Target, a bacterial glutaredoxin family protein: MTDKPYTKLTVYSSTWCGDCRVAKKFLEEHGVDYELIEIDKDPAAAELLEAKTGKRGIPYFVLDDERWVRAYIPKQGFDREGMAELLGVEDS

Starting antibody Fv, with VH and VL each numbered sequentially: VH: EVQLQESGPGLVKPSETLSLTCTVSGFSLEAASVSWVRQPPGKGLEWLGVMDPWDRASYNSVFKSRLTISKDNSKNQVSLKLSSVTAADTAVYYCARWYTSSGKFAYWGQGTLVTVSS VL: DIVLTQSPDSLAVSLGERATINCRASESLYSKGYNYLHWFQQKPGQPPKLLIYRASNRASGIPDRFSGSGSRTDFTLTISSLQAEDVAVYYCHQRLRPPYTFGGGTKVEIK

Every structure and binding effect here was computed rather than measured.

## Step 1: VH 53

We began in CDR-H2 with VH Pro53Lys. The proline lay against target Glu85 and Leu86, and its backbone hydrogen-bonded to target Arg67. Per the model, binding moved downward from the starting design. The variant could not be placed reliably, but a flexible lysine may have lost the shape that proline gave the loop.

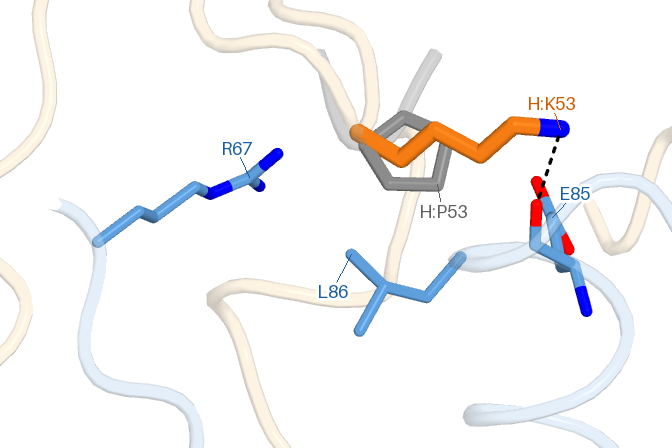
VH Pro53Lys near target Arg67, Glu85 and Leu86, with the old side chain gray, the new one orange and target residues blue. Here and below, any dashes link polar atoms that lie close in one sampled model; a bond that most other predictions lack is treated as absent in the text.

## Step 2: VH 104

Next came VH Lys104Ser, at a CDR-H3 residue that only grazed target Ser92. Introduced into the binder, it compromised the predicted affinity. The pose became uncertain, and so faint a contact hardly explained the loss. Perhaps the positive charge suited this acidic surface.

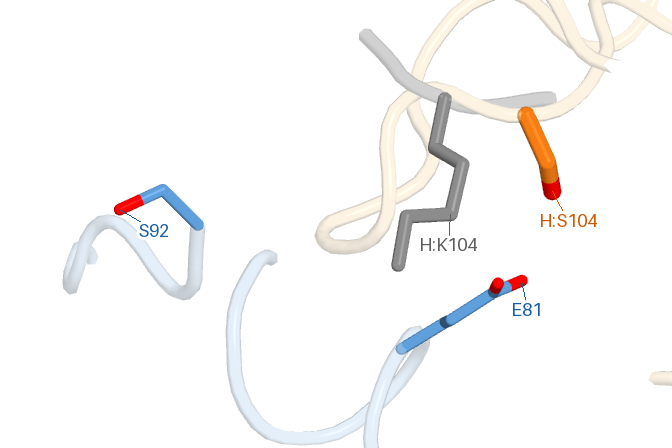
VH Lys104Ser with target Glu81 and Ser92.

## Step 3: VH 31

VH Ala31Val changed a CDR-H1 alanine resting on Gly82, in a target helix. Relative to the starting design, it seemed to favor complex formation strongly in the model. Valine kept that contact and also reached target Met83. Glycine leaves room on a helix surface, and the extra methyl groups probably filled it. We carried Val31 forward.

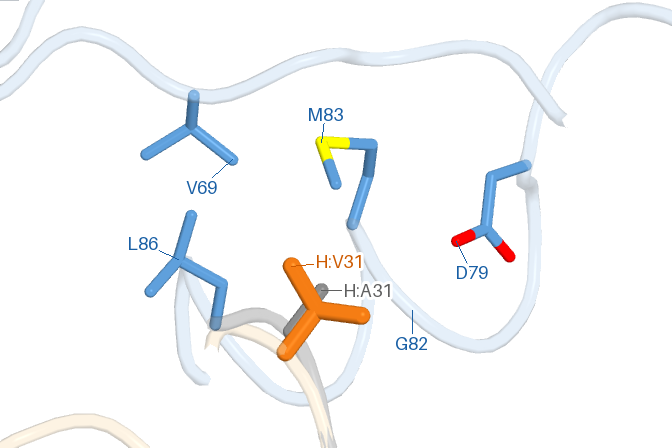
VH Ala31Val with target Val69, Asp79, Gly82, Met83 and Leu86.

## Step 4: VH 33, 102 and 105

Then we had VH Ser33Tyr/Ser102Pro/Phe105Trp. Ser33, in CDR-H1, hydrogen-bonded to target Glu85. In CDR-H3, Ser102 hydrogen-bonded to target Glu81 and Phe105 leaned on it. Put simply, this binder was predicted to stick far less tightly than the best design so far. No dependable pose emerged. Lost hydroxyl bonds or crowding could have contributed, but we could not single out one mutation.

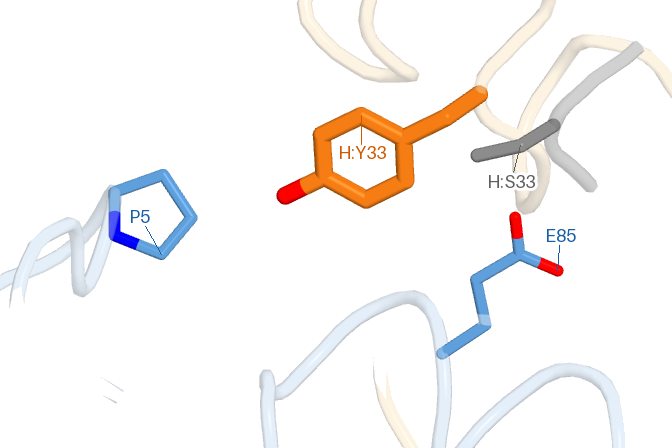
VH Ser33Tyr with target Pro5 and Glu85.

## Step 5: VH 54

VH Trp54Asp replaced a CDR-H2 tryptophan nestled among target Pro5, Tyr6, Leu63, Arg67 and Leu86, with a hydrogen bond to the Leu86 backbone. The predicted outcome, against the best design so far, was a large loss. The model could not settle on a pose. A short, charged aspartate presumably could neither cover this largely nonpolar patch nor donate the ring's hydrogen bond.

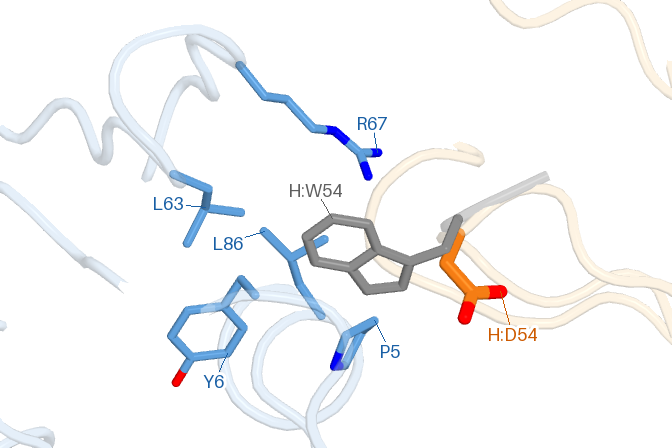
VH Trp54Asp, laid onto the earlier design's pose, with target Pro5, Tyr6, Leu63, Arg67 and Leu86.

## Step 6: VH 99

In CDR-H3, VH Tyr99Ser removed a ring that lay against target Glu81. Per the model, binding moved upward from the best design so far. Serine hydrogen-bonded to Glu81, while VH Thr100 and the VH Ser33 backbone gained hydrogen bonds to target Glu85. The small hydroxyl side chain probably suited the carboxylate and let its neighbors settle closer. Ser99 joined Val31.

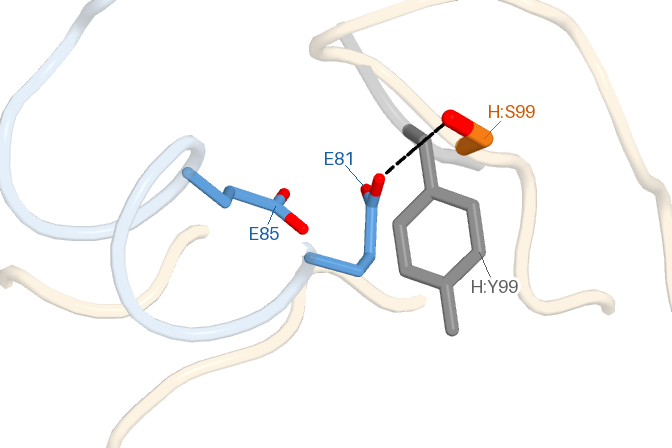
VH Tyr99Ser with target Glu81 and Glu85.

## Step 7: VH 58

VH Ser58Asn altered a CDR-H2 residue with no lasting target contact. With it in the binder, the predicted affinity was essentially conserved. Asparagine found no steady partner either, which likely explained the indifference. We kept serine.

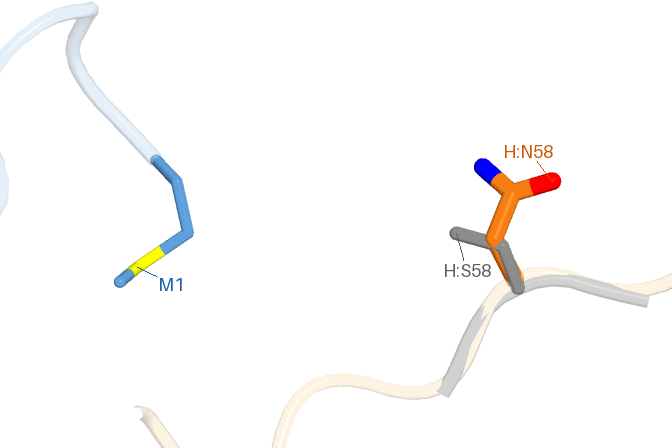
VH Ser58Asn with target Met1.

## Step 8: VH 33 and 101, VL 54

Here VH Ser33Gln/Ser101Pro came with VL Arg54Lys. VH Ser33 hydrogen-bonded to target Glu85, and VH Ser101 touched target Ala84 and bonded to Glu81 and the Asp91 backbone. VL Arg54, in CDR-L2, formed a salt bridge with target Glu90 and also bonded to the Asp91 backbone.

Relative to the best design so far, the set seemed to disfavor complex formation strongly in the model. The pose was unreliable. Proline has neither a hydroxyl nor a backbone NH, so the polar network may have suffered, though no mutation was isolated.

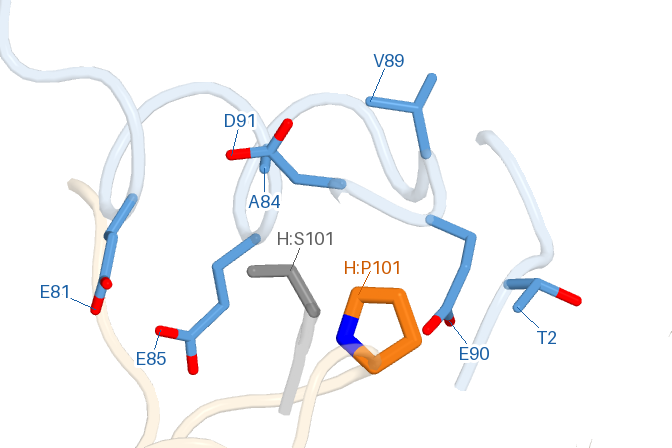
VH Ser101Pro with target Glu81, Ala84, Glu85, Glu90 and Asp91.

## Step 9: VH 33

VH Ser33Tyr now appeared alone, where serine held target Glu85 through side chain and backbone. Simply put, it made the modelled binder stick much less tightly. Tyrosine merely pressed against Glu85. VH Ser99 and Ser101 gave up their hydrogen bonds to target Glu81 and formed bonds to Glu85 instead. The ring was probably too bulky to preserve the arrangement.

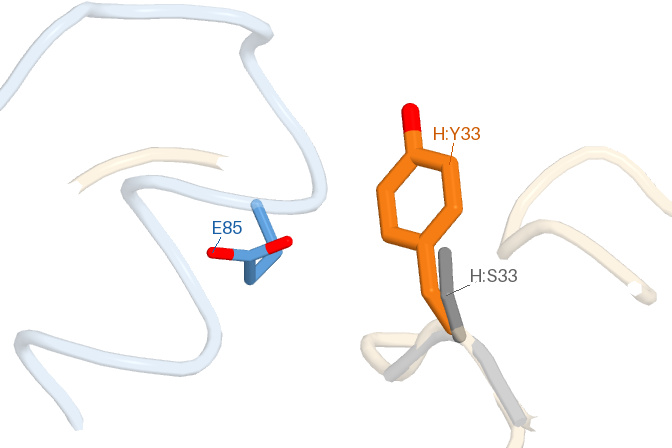
VH Ser33Tyr with target Glu85.

## Step 10: VH 53, 54 and 102

Next was VH Pro53Ile/Trp54Ile/Ser102Ile. Pro53 contacted target Arg67 and Glu85, Trp54 filled the patch around target Leu63 and Leu86, and Ser102 now rested on target Asp91. Compared with the best design so far, the computed outcome was a heavy loss. No trustworthy pose came back. Isoleucine lacks tryptophan's broad face and NH, a plausible cause, but the other mutations could have mattered too.

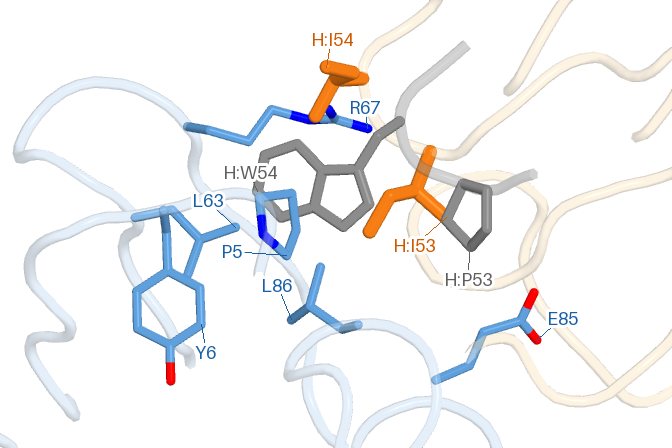
VH Pro53Ile/Trp54Ile with target Pro5, Tyr6, Leu63, Arg67, Glu85 and Leu86.

## Step 11: VH 52, 56 and 102

In VH Asp52Ala/Arg56Gln/Ser102Gly, Asp52 had no steady partner, Arg56 brushed target Asp3 and Pro5, and Ser102 sat against target Asp91. Per the model, binding moved sharply downward from the best design so far. The placement was uncertain, and these modest contacts did not explain the drop. The shapes of CDR-H2 or CDR-H3 may have changed.

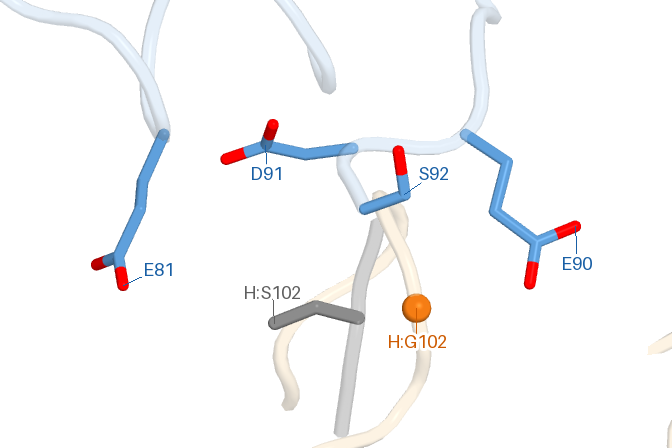
VH Ser102Gly with target Glu81, Glu90, Asp91 and Ser92.

## Step 12: VH 31, 33 and 52

VH Val31Ala/Ser33Ala/Asp52Asn changed the valine on target Gly82 and Met83, the serine bonded to target Glu85, and an aspartate without stable contacts. Together in the binder, they severely compromised the predicted affinity. We had no credible pose to inspect. Undoing step 3 probably contributed, as may losing the Ser33 hydroxyl.

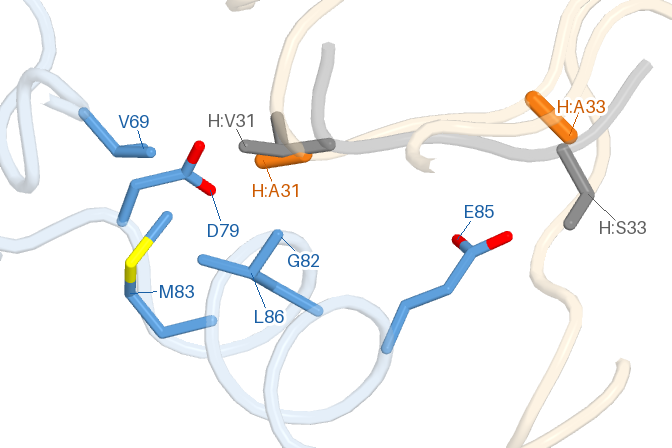
VH Val31Ala/Ser33Ala with target Gly82, Met83, Glu85 and Leu86.

## Step 13: VH 99

VH Ser99Glu replaced the serine hydrogen-bonded to target Glu81. Relative to the best design so far, it seemed to disfavor the modelled complex greatly. Glutamate touched Glu81 without that bond. VH Ser101 lost its hold on target Glu81 and Ala84, and VH Ser33 lost its backbone bond to target Glu85. Neighboring carboxylates likely repelled each other, with the added length disturbing the loop.

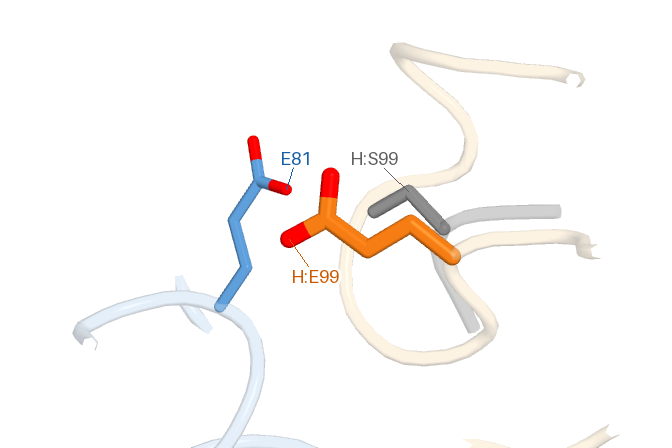
VH Ser99Glu with target Glu81.

## Step 14: VH 32 and 100, VL 36

VH Ala32Tyr/Thr100Leu came with VL Tyr36Lys. VH Ala32 skimmed target Glu85, VH Thr100 hydrogen-bonded to it, and VL Tyr36, in CDR-L1, hydrogen-bonded to target Glu90. Put simply, the combination was predicted to stick more tightly than the best design so far.

VH Tyr32 spread over target Asp79, Glu81 and Gly82, bonding to Asp79 and the Gly82 backbone. VH Leu100 held Glu85 through its backbone. Salt bridges appeared from VL Lys36 to target Glu90 and from VH Arg97 to target Glu81, although VH Ser33 and Ser101 each lost a hydrogen bond. Broader helix coverage and charge pairing may both have helped. We carried all three forward, unable to divide the credit.

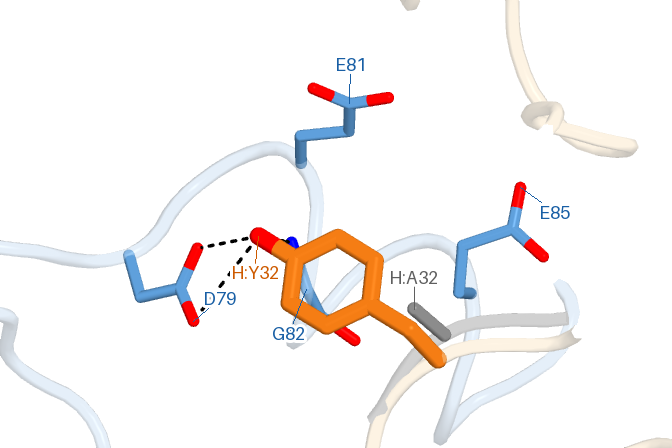
VH Ala32Tyr with target Asp79, Glu81, Gly82 and Glu85.

## Step 15: VH 99, VL 54

VH Ser99Leu was paired with VL Arg54Leu. The serine now rested on target Glu81, while the arginine held target Glu90 and Asp91. The predicted outcome, against the best design so far, was a loss. VH Leu99 made no lasting contact, VL Leu54 only grazed target Ser92, and VH Ser101 lost contacts with the helix. VL Tyr34 gained a bond to Ser92, apparently too little to offset placing nonpolar groups near acidic residues.

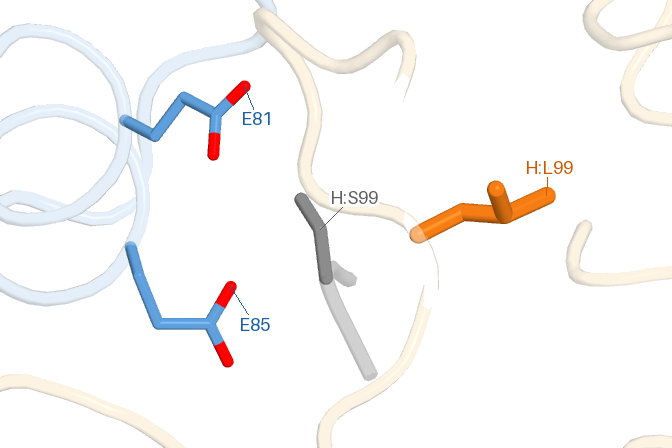
VH Ser99Leu with target Glu81 and Glu85.

## Step 16: VH 32 and 98

Then came VH Tyr32Phe/Trp98Ile. Tyr32 hydrogen-bonded to target Asp79 and Gly82, while Trp98, in CDR-H3, made only glancing contact with target Glu85. Per the model, binding moved upward from the best design so far. Phe32 lay along target Glu81, Gly82 and Glu85, and Ile98 had no steady target contact. The tyrosine hydroxyl thus looked dispensable, though the gain could have come from ring placement or from reshaping CDR-H3. Both mutations stayed.

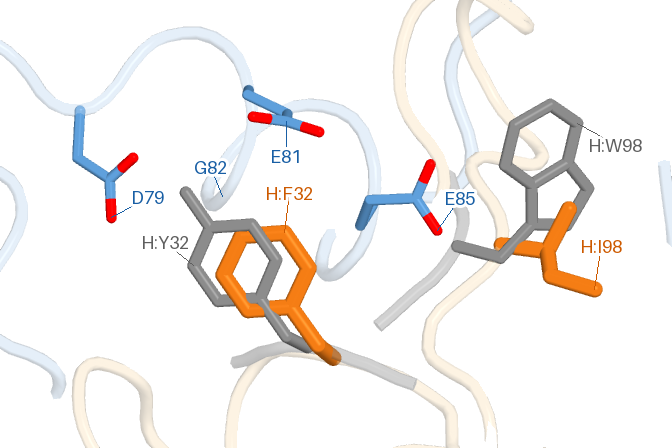
VH Tyr32Phe/Trp98Ile with target Asp79, Glu81, Gly82 and Glu85.

## Step 17: VL 54

VL Arg54Gln replaced the arginine that paired with target Glu90 and bonded to the Asp91 backbone. Introduced into the best design so far, it compromised the predicted affinity. Glutamine only brushed target Asp91 and Ser92. Nearby contacts rearranged, with VH Ser99 regaining a bond to target Glu81 and VH Ser101 losing one to Glu85. The shorter, neutral side chain probably could not replace the salt bridge.

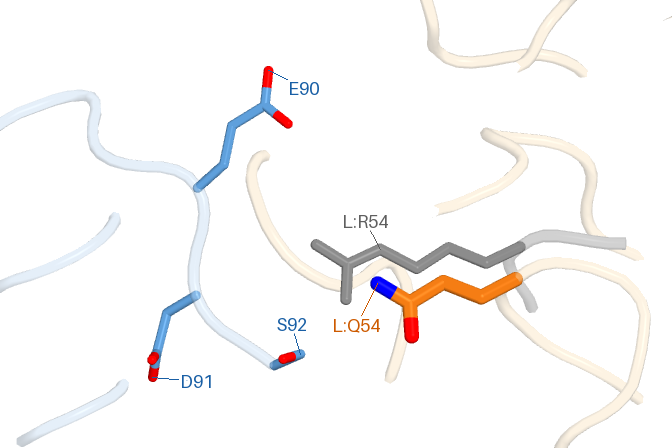
VL Arg54Gln with target Glu90, Asp91 and Ser92.

## What the predictions favored

The best design overall came from step 16, with VH Ala31Val/Ala32Phe/Trp98Ile/Tyr99Ser/Thr100Leu and VL Tyr36Lys. It was predicted to bind far better than the start, with a confidently modelled interface.

Its sequence: VH: EVQLQESGPGLVKPSETLSLTCTVSGFSLEVFSVSWVRQPPGKGLEWLGVMDPWDRASYNSVFKSRLTISKDNSKNQVSLKLSSVTAADTAVYYCARISLSSGKFAYWGQGTLVTVSS VL: DIVLTQSPDSLAVSLGERATINCRASESLYSKGYNKLHWFQQKPGQPPKLLIYRASNRASGIPDRFSGSGSRTDFTLTISSLQAEDVAVYYCHQRLRPPYTFGGGTKVEIK

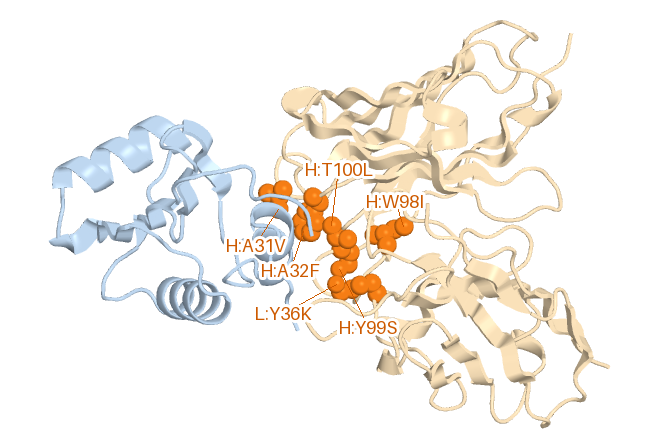
The whole final complex, with the target pale blue, the binder pale orange and side chains that differ from the start as orange spheres.

So what did this target want? The predictions favored tryptophan at VH 54, covering the patch around target Tyr6, Leu63 and Leu86, with proline beside it at VH 53. On the helix, they favored valine at VH 31 against target Gly82 and Met83, and an aromatic ring at VH 32, though that ring was never tested alone.

Around target Glu81 and Glu85, the preferred designs had serines at VH 33, 99 and 101, with VH Arg97 pairing with Glu81. At the target's acidic tail, Glu90 to Ser92, they had positive side chains: VL Arg54, VH Lys104 and, as part of a combination, VL Lys36.

The predictions argued against a bulky ring at VH 33, a large or acidic residue at VH 99, replacing VH Pro53 or Trp54, and removing positive charge near that tail.